Editing an antibody Fv against an anti-sigma factor antagonist

The target is an anti-sigma factor antagonist from Bacillaceae. The site spans a strand near its N-terminus, the loop that follows, and a neighbouring helical surface.

Target sequence: MIQLSYSISGEHIVIQLSGDLDIESTELIEQELIPMLEKYQSIRLDFEKVLFVDSSGIGILMFLVQTLQEQNKEITICNVTAEVMEVLKLLQIPEILGESIFA

Starting Fv: VH: EVQLVQSGAEVKKPGSSVKVSCKASGGTFSKSAISWVRQAPGQGLEWMGVIDISLDTTNYAQKFQGRVTITADESTSTAYMELSSLRSEDTAVYYCARSEENPLRIEYWGQGTLVTVSS VL: NFMLTQPHSVSESPGKTVTISCTRSSGSNIEMNAQWYQQRPGSAPTTVIYENDKRFSGVPDRFSGSIDSSSNSASLTISGLKTEDEADYYCQSHDIRKIILVFGGGTKLTVL

Co-folded model of the target and the binder:
Amino acid sequence: MIQLSYSISGEHIVIQLSGDLDIESTELIEQELIPMLEKYQSIRLDFEKVLFVDSSGIGILMFLVQTLQEQNKEITICNVTAEVMEVLKLLQIPEILGESIFA
Amino acid sequence: EVQLVQSGAEVKKPGSSVKVSCKASGGTFSKSAISWVRQAPGQGLEWMGVIDISLDTTNYAQKFQGRVTITADESTSTAYMELSSLRSEDTAVYYCARSEENPLRIEYWGQGTLVTVSS
Amino acid sequence: NFMLTQPHSVSESPGKTVTISCTRSSGSNIEMNAQWYQQRPGSAPTTVIYENDKRFSGVPDRFSGSIDSSSNSASLTISGLKTEDEADYYCQSHDIRKIILVFGGGTKLTVL
Repeated sequence: MIQLSYSISGEHIVIQLSGDLDIESTELIEQELIPMLEKYQSIRLDFEKVLFVDSSGIGILMFLVQTLQEQNKEITICNVTAEVMEVLKLLQIPEILGESIFA
Repeated sequence: EVQLVQSGAEVKKPGSSVKVSCKASGGTFSKSAISWVRQAPGQGLEWMGVIDISLDTTNYAQKFQGRVTITADESTSTAYMELSSLRSEDTAVYYCARSEENPLRIEYWGQGTLVTVSS
Repeated sequence: NFMLTQPHSVSESPGKTVTISCTRSSGSNIEMNAQWYQQRPGSAPTTVIYENDKRFSGVPDRFSGSIDSSSNSASLTISGLKTEDEADYYCQSHDIRKIILVFGGGTKLTVL
């Protein structure tokens, strides 16, 4: 189960995710996080404390990023661990979402 | 350097309305948000609502929805709170409160305006 | 809707340390984000702590804030208590999905 914390500066928000990004994260991301982000133009997702992602978690991440991009928001992902990045690269996620998103 | 100066105390009858002003100086008014918070005698702080001036949006506490109107005039850097259908329970000190970048936190407070509602 | 619960009053001697708690009534997977305000008798509130643990400009470093996610609470700690710290202290948080601010009931600090 993922936990969220945040900090706000103007129209910019940083979301720190902590724990596992998996099927149990779906409701939090879709029903809580996405509506919360509607007010911000610039979003940074901090993955420093994301320990594990599975195929469901990757699907939710893609949905989140693509939803925000469709709203013309600036979105970046930072501090992805080497282990998690390997999983993302195996499935070509950086190529699909845009490599510039990953800071 | 940010200062908030509110209008003076008012005495009102039940059923009437009051409009309190809050003149801001310092910072960039157009990029700020102004909340209104009241405090009944001997009681705690109660949030009434906010205007986000940069977004030109307002949000009100459910308790005050329909009775409170919060506005701002950028040309004079002044925010206003109008409360209608006054009751004796509305007797309180009314504070304006300023947020610079995040309307969810208050950074600066006005001096307060006492509104007394009595017959 | 959630509520913030604070102790009604706390007291402690000059030079000692006091901690004022603020508990959110509903659990959440979104971490509490708390602000703290000081109100001396007869005065407007002033901002002390924002975003859980950051001191506002001009606030002495003997004021500190923290959170405990497991108990869904925030705390204001004042070390080296001075008589001038005698005031009411309010915590405040918000429902991030709706721009709605919620204040705790306030804690009267007495310095004996």

Nothing here has been tested at the bench; all structures and effects on binding are a model's predictions. Binder residues carry the prefix H: (heavy chain) or L: (light chain), and target residues have none. Numbering is sequential along each chain, not by an antibody scheme. Each edit is made on the incumbent, the best design so far.

What does L:N33->P, in CDR-L1, do to the interaction with the target?

Result: It is predicted to loosen it. The asparagine rests against Y6 on the target strand, while the proline variant cannot be placed reliably. Proline lacks a backbone NH and restricts the chain, so it may distort this end of the loop.

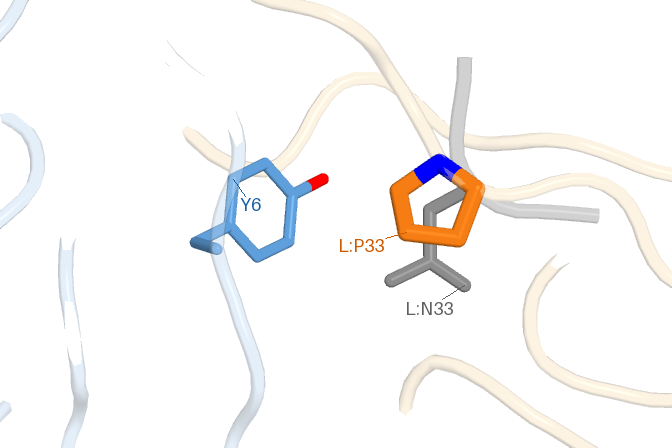
L:N33->P beside Y6, with the old side chain gray, the new one orange and target residues blue. The close-ups each come from a single predicted structure, whose polar contacts are dashed; some don't hold up in repeat predictions, and the text doesn't count them.

How would binding shift if CDR-H3 took on H:L104->H?

Result: It is not expected to shift, so the starting design stays. Leucine only grazes I8 and Y40, and histidine likewise brushes those residues and K39. Elsewhere L:R97 picks up M36, with no evident benefit.

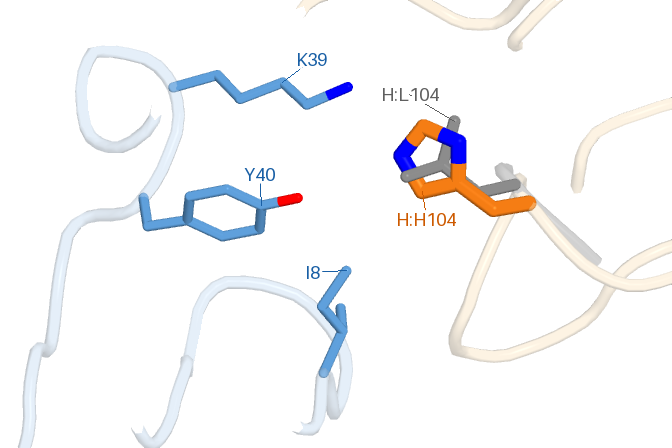
H:L104->H with target I8, K39 and Y40.

Claim: the H:N102->Y variant, edited in CDR-H3, is a better binder than the incumbent. Agree or disagree?

Result: Disagree; it is computed to be about equal and is not kept. Asparagine lies against I8, whereas tyrosine lies against Y40. H:E101 and L:R97 add hydrogen bonds to the target backbone, but the rearrangement seems to be an even trade.

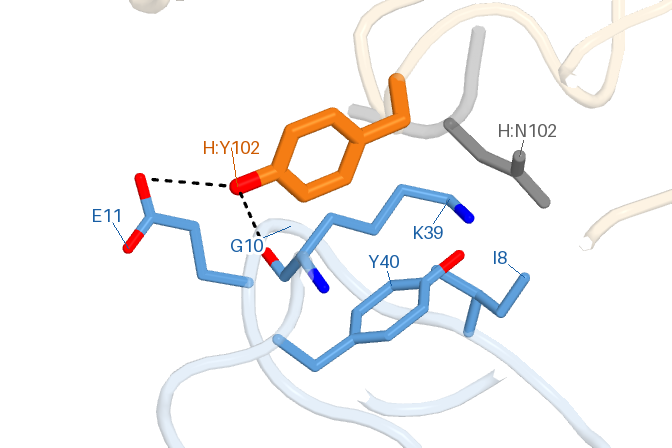
H:N102->Y with target I8, G10, E11, K39 and Y40.

What does L:N29->I, in CDR-L1, do to the interaction?

Result: It greatly loosens the modelled interaction. The asparagine sits against Q3 and L28, and its backbone hydrogen-bonds to that of L4. With isoleucine, no dependable binding arrangement emerges. The small polar residue may support the loop shape needed to pair with the strand.

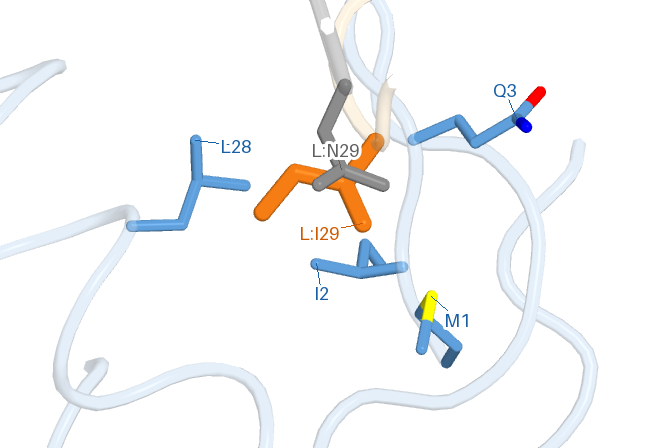
L:N29->I with target M1, I2, Q3 and L28.

How would binding shift with H:E101->S in CDR-H3?

Result: Predicted binding holds about steady, and the edit is set aside. Glutamate hydrogen-bonds to S9 and pairs backbone to backbone with G10, while serine only skims both. Those bonds appear dispensable here, though a new contact between L:R97 and M36 may compensate.

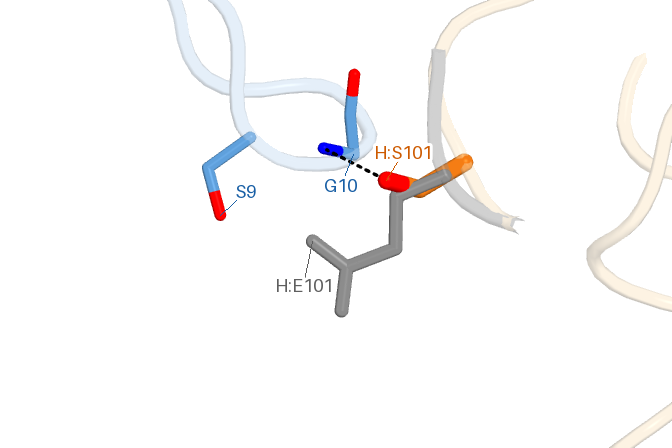
H:E101->S with target S9 and G10.

Claim: L:R97->G, in CDR-L3, improves on the incumbent. Agree or disagree?

Result: Disagree; it is predicted to bind far worse. Arginine leans on the helical residue E32 and forms a salt bridge with it, whereas the glycine variant's position on the target is uncertain. Removing the side chain probably costs contact and leaves the loop more flexible.

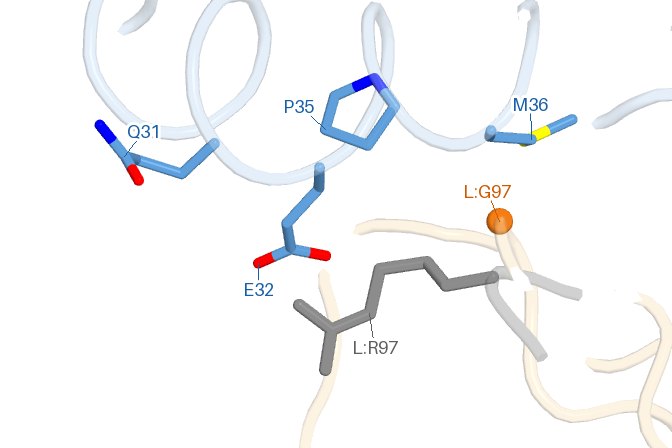
L:R97->G with target Q31, E32, P35 and M36.

What does L:E51->Y, in CDR-L2, do to the interaction?

Result: It is computed to loosen it sharply, leaving no trustworthy placement. Glutamate makes only glancing contact with S7 and I8, which does not explain so large a loss. There may be too little room for a ring beside the strand.

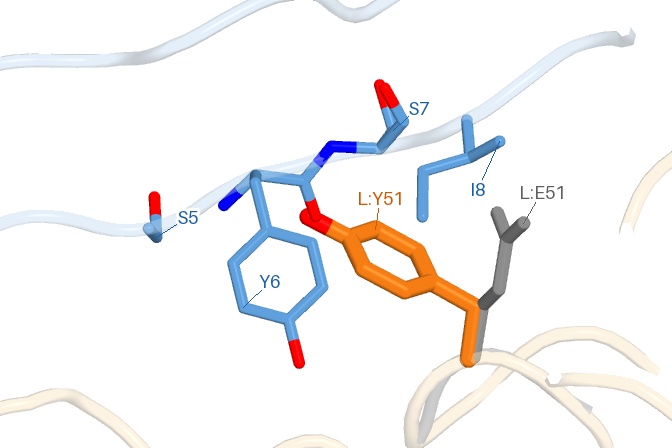
L:E51->Y laid onto the earlier design's pose, with target S5, Y6, S7 and I8.

How would binding shift if the binder took on L:N29->W?

Result: It is expected to weaken greatly. The asparagine's contacts with Q3, L4 and L28 give way to an uncertain complex. Both a branched and an aromatic replacement fare badly, suggesting that extra hydrophobic bulk does not suit this position.

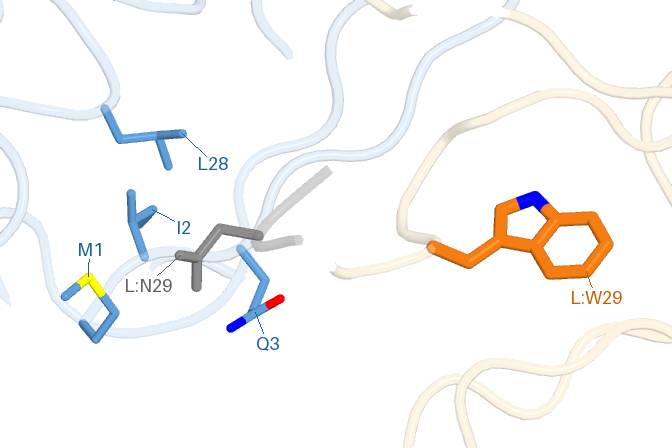
L:N29->W laid onto the earlier design's pose, with target M1, I2, Q3 and L28.

Claim: L:H94->D, in CDR-L3, makes a better binder. Agree or disagree?

Result: Agree; it is predicted to bind better and becomes the incumbent. Histidine both presses against Y6 and hydrogen-bonds to it. Aspartate keeps just the bond, and a carboxylate is a good acceptor for a tyrosine hydroxyl. Its smaller size may let neighbours close in, since H:L104 now meets Y6 and L:I96 meets I8. The gain comes despite the loss of the salt bridge from L:R97 to E32.

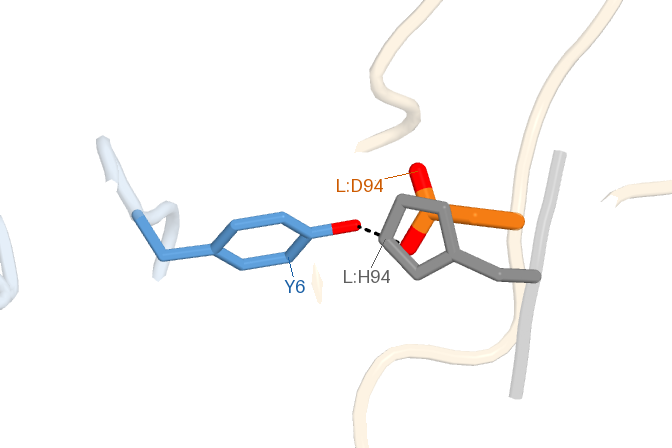
L:H94->D with target Y6.

What does H:L104->K do to the new incumbent's interaction?

Result: It severely loosens the modelled interaction, and the variant cannot be positioned with confidence. Leucine now lies against Y6 and I8, so lysine would probably bring a charge into nonpolar surroundings. The histidine tolerated earlier can be neutral, and was tried when this position made little contact.

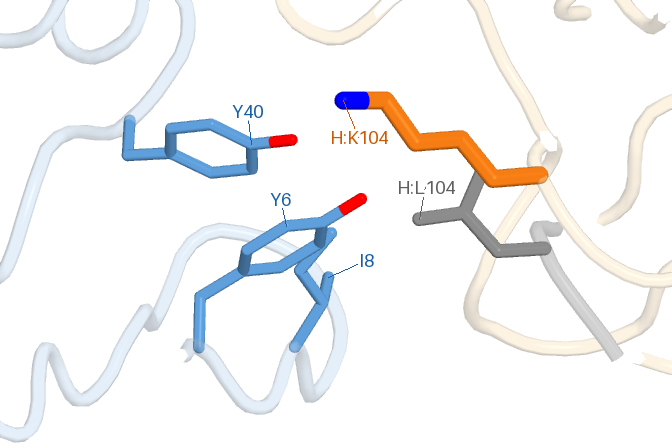
H:L104->K with target Y6, I8 and Y40.

How would binding shift with H:L55->W in CDR-H2?

Result: It is predicted to weaken. Leucine touches E11, and tryptophan covers both G10 and E11. Some contacts appear elsewhere, but H:E101 loses its bonds to S9 and G10, and L:N29 loses its backbone bond to L4. The large ring seems to nudge the binder out of position along the strand.

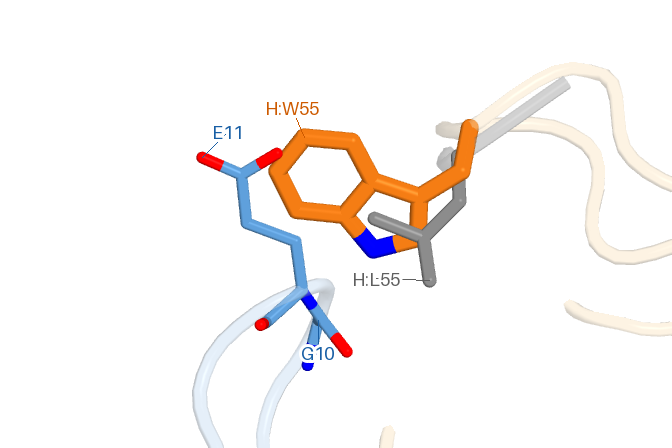
H:L55->W with target G10 and E11, the old binder laid onto the new pose.

Claim: the H:E101->Y variant beats the incumbent. Agree or disagree?

Result: Disagree; its computed binding is worse. Tyrosine rests on S9 and G10 without glutamate's hydrogen bonds, and the return of the L:R97 salt bridge to E32 does not rescue it. Serine gave up the same bonds harmlessly in the starting design, so the ring's bulk may be the problem.

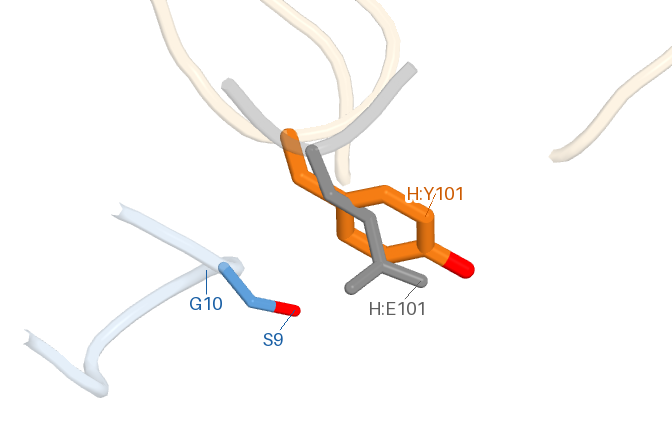
H:E101->Y with target S9 and G10.

What does L:R97->L do to the interaction?

Result: It is predicted to tighten it greatly, and is carried forward with L:D94. The incumbent's arginine rests only on P35. Leucine nestles among L4, L28, E32, L33 and M36, a largely hydrophobic patch between strand and helix. Covering it plausibly explains the gain, as charged arginine suits it poorly and glycine has nothing to cover it with. Meanwhile H:N102 gains packing and a hydrogen bond with Y6, H:L55 leaves E11, and H:E101 swaps its earlier bonds for a different one to the G10 backbone.

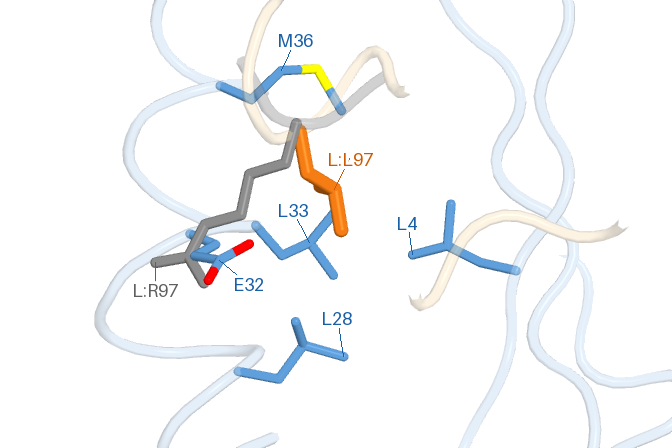
L:R97->L with target L4, L28, E32, L33 and M36, the old binder laid onto the new pose.

How would binding shift if the binder took on H:E101->D?

Result: It is expected to weaken. Glutamate's bond to the G10 backbone is replaced by a bond to S9 and backbone pairing with G10, while L:E31 stops packing against L4. The shorter side chain may draw this loop inward at the expense of fit elsewhere.

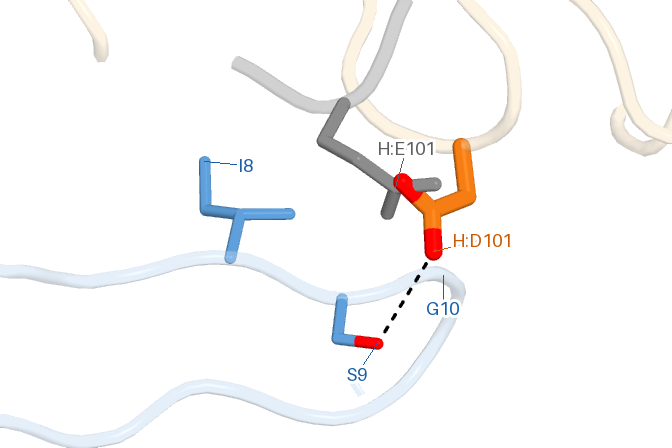
H:E101->D with target I8, S9 and G10.

Claim: L:K98->Y, in CDR-L3, gives a better binder. Agree or disagree?

Result: Disagree; it is modelled to bind worse. In the incumbent, this lysine forms a salt bridge with E32, whereas tyrosine finds no lasting contact. H:N102 also loses its hold on Y6, so the missing charge pair may be only part of the cost.

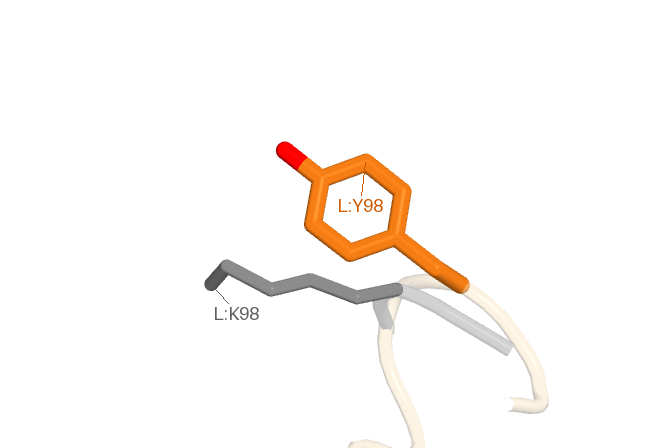
L:K98->Y, the old binder laid onto the new pose, with no target residue close enough to draw.

What does L:I30->V, in CDR-L1, do to the interaction?

Result: It is predicted to tighten it, and the edit is kept. The incumbent's isoleucine contacts only Y6, while valine reaches both L4 and Y6. Being one carbon smaller but still branched and hydrophobic, it may let the loop sit closer to the strand.

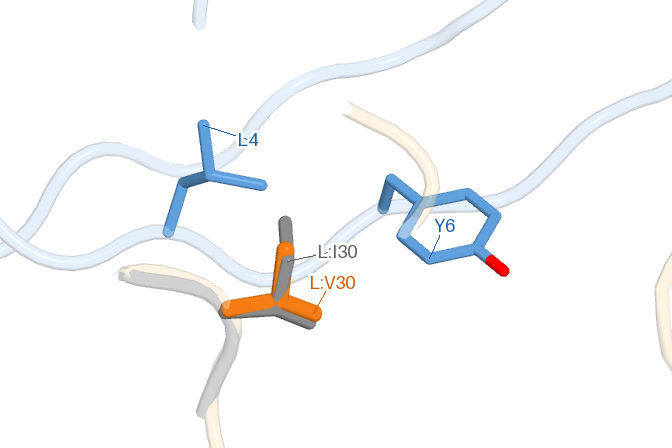
L:I30->V with target L4 and Y6.

The best design overall combines L:H94->D, L:R97->L and L:I30->V. It is predicted to bind far better than the start, with a confidently modelled interface.

Final Fv: VH: EVQLVQSGAEVKKPGSSVKVSCKASGGTFSKSAISWVRQAPGQGLEWMGVIDISLDTTNYAQKFQGRVTITADESTSTAYMELSSLRSEDTAVYYCARSEENPLRIEYWGQGTLVTVSS VL: NFMLTQPHSVSESPGKTVTISCTRSSGSNVEMNAQWYQQRPGSAPTTVIYENDKRFSGVPDRFSGSIDSSSNSASLTISGLKTEDEADYYCQSDDILKIILVFGGGTKLTVL

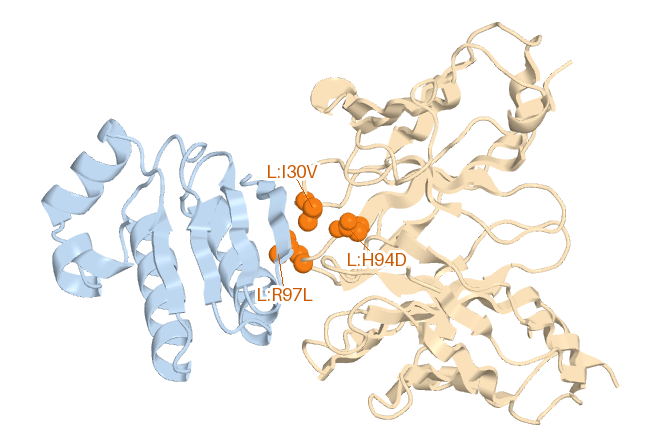
The final complex, with the target pale blue, the binder pale orange and side chains that differ from the start as orange spheres.

The predictions favor a binder whose light chain grips both strand and helix. Along the strand, they favor backbone bonds to L4 from L:N29 and L:E31, a compact hydrophobe at L:30, and hydrogen-bond partners for Y6 at L:D94 and H:N102. Toward the helix, they favor leucine at L:97 on the hydrophobic patch, flanked by L:I96 against Y6 and M36 and a positive charge at L:98 facing E32.

They disfavor hydrophobic bulk at L:29, proline at L:33, glycine at L:97, lysine at H:104, aspartate at H:101, and large aromatic rings at L:51, L:98, H:55 and H:101. On this surface, modelled binding gains more from modest, well-placed side chains than from added size.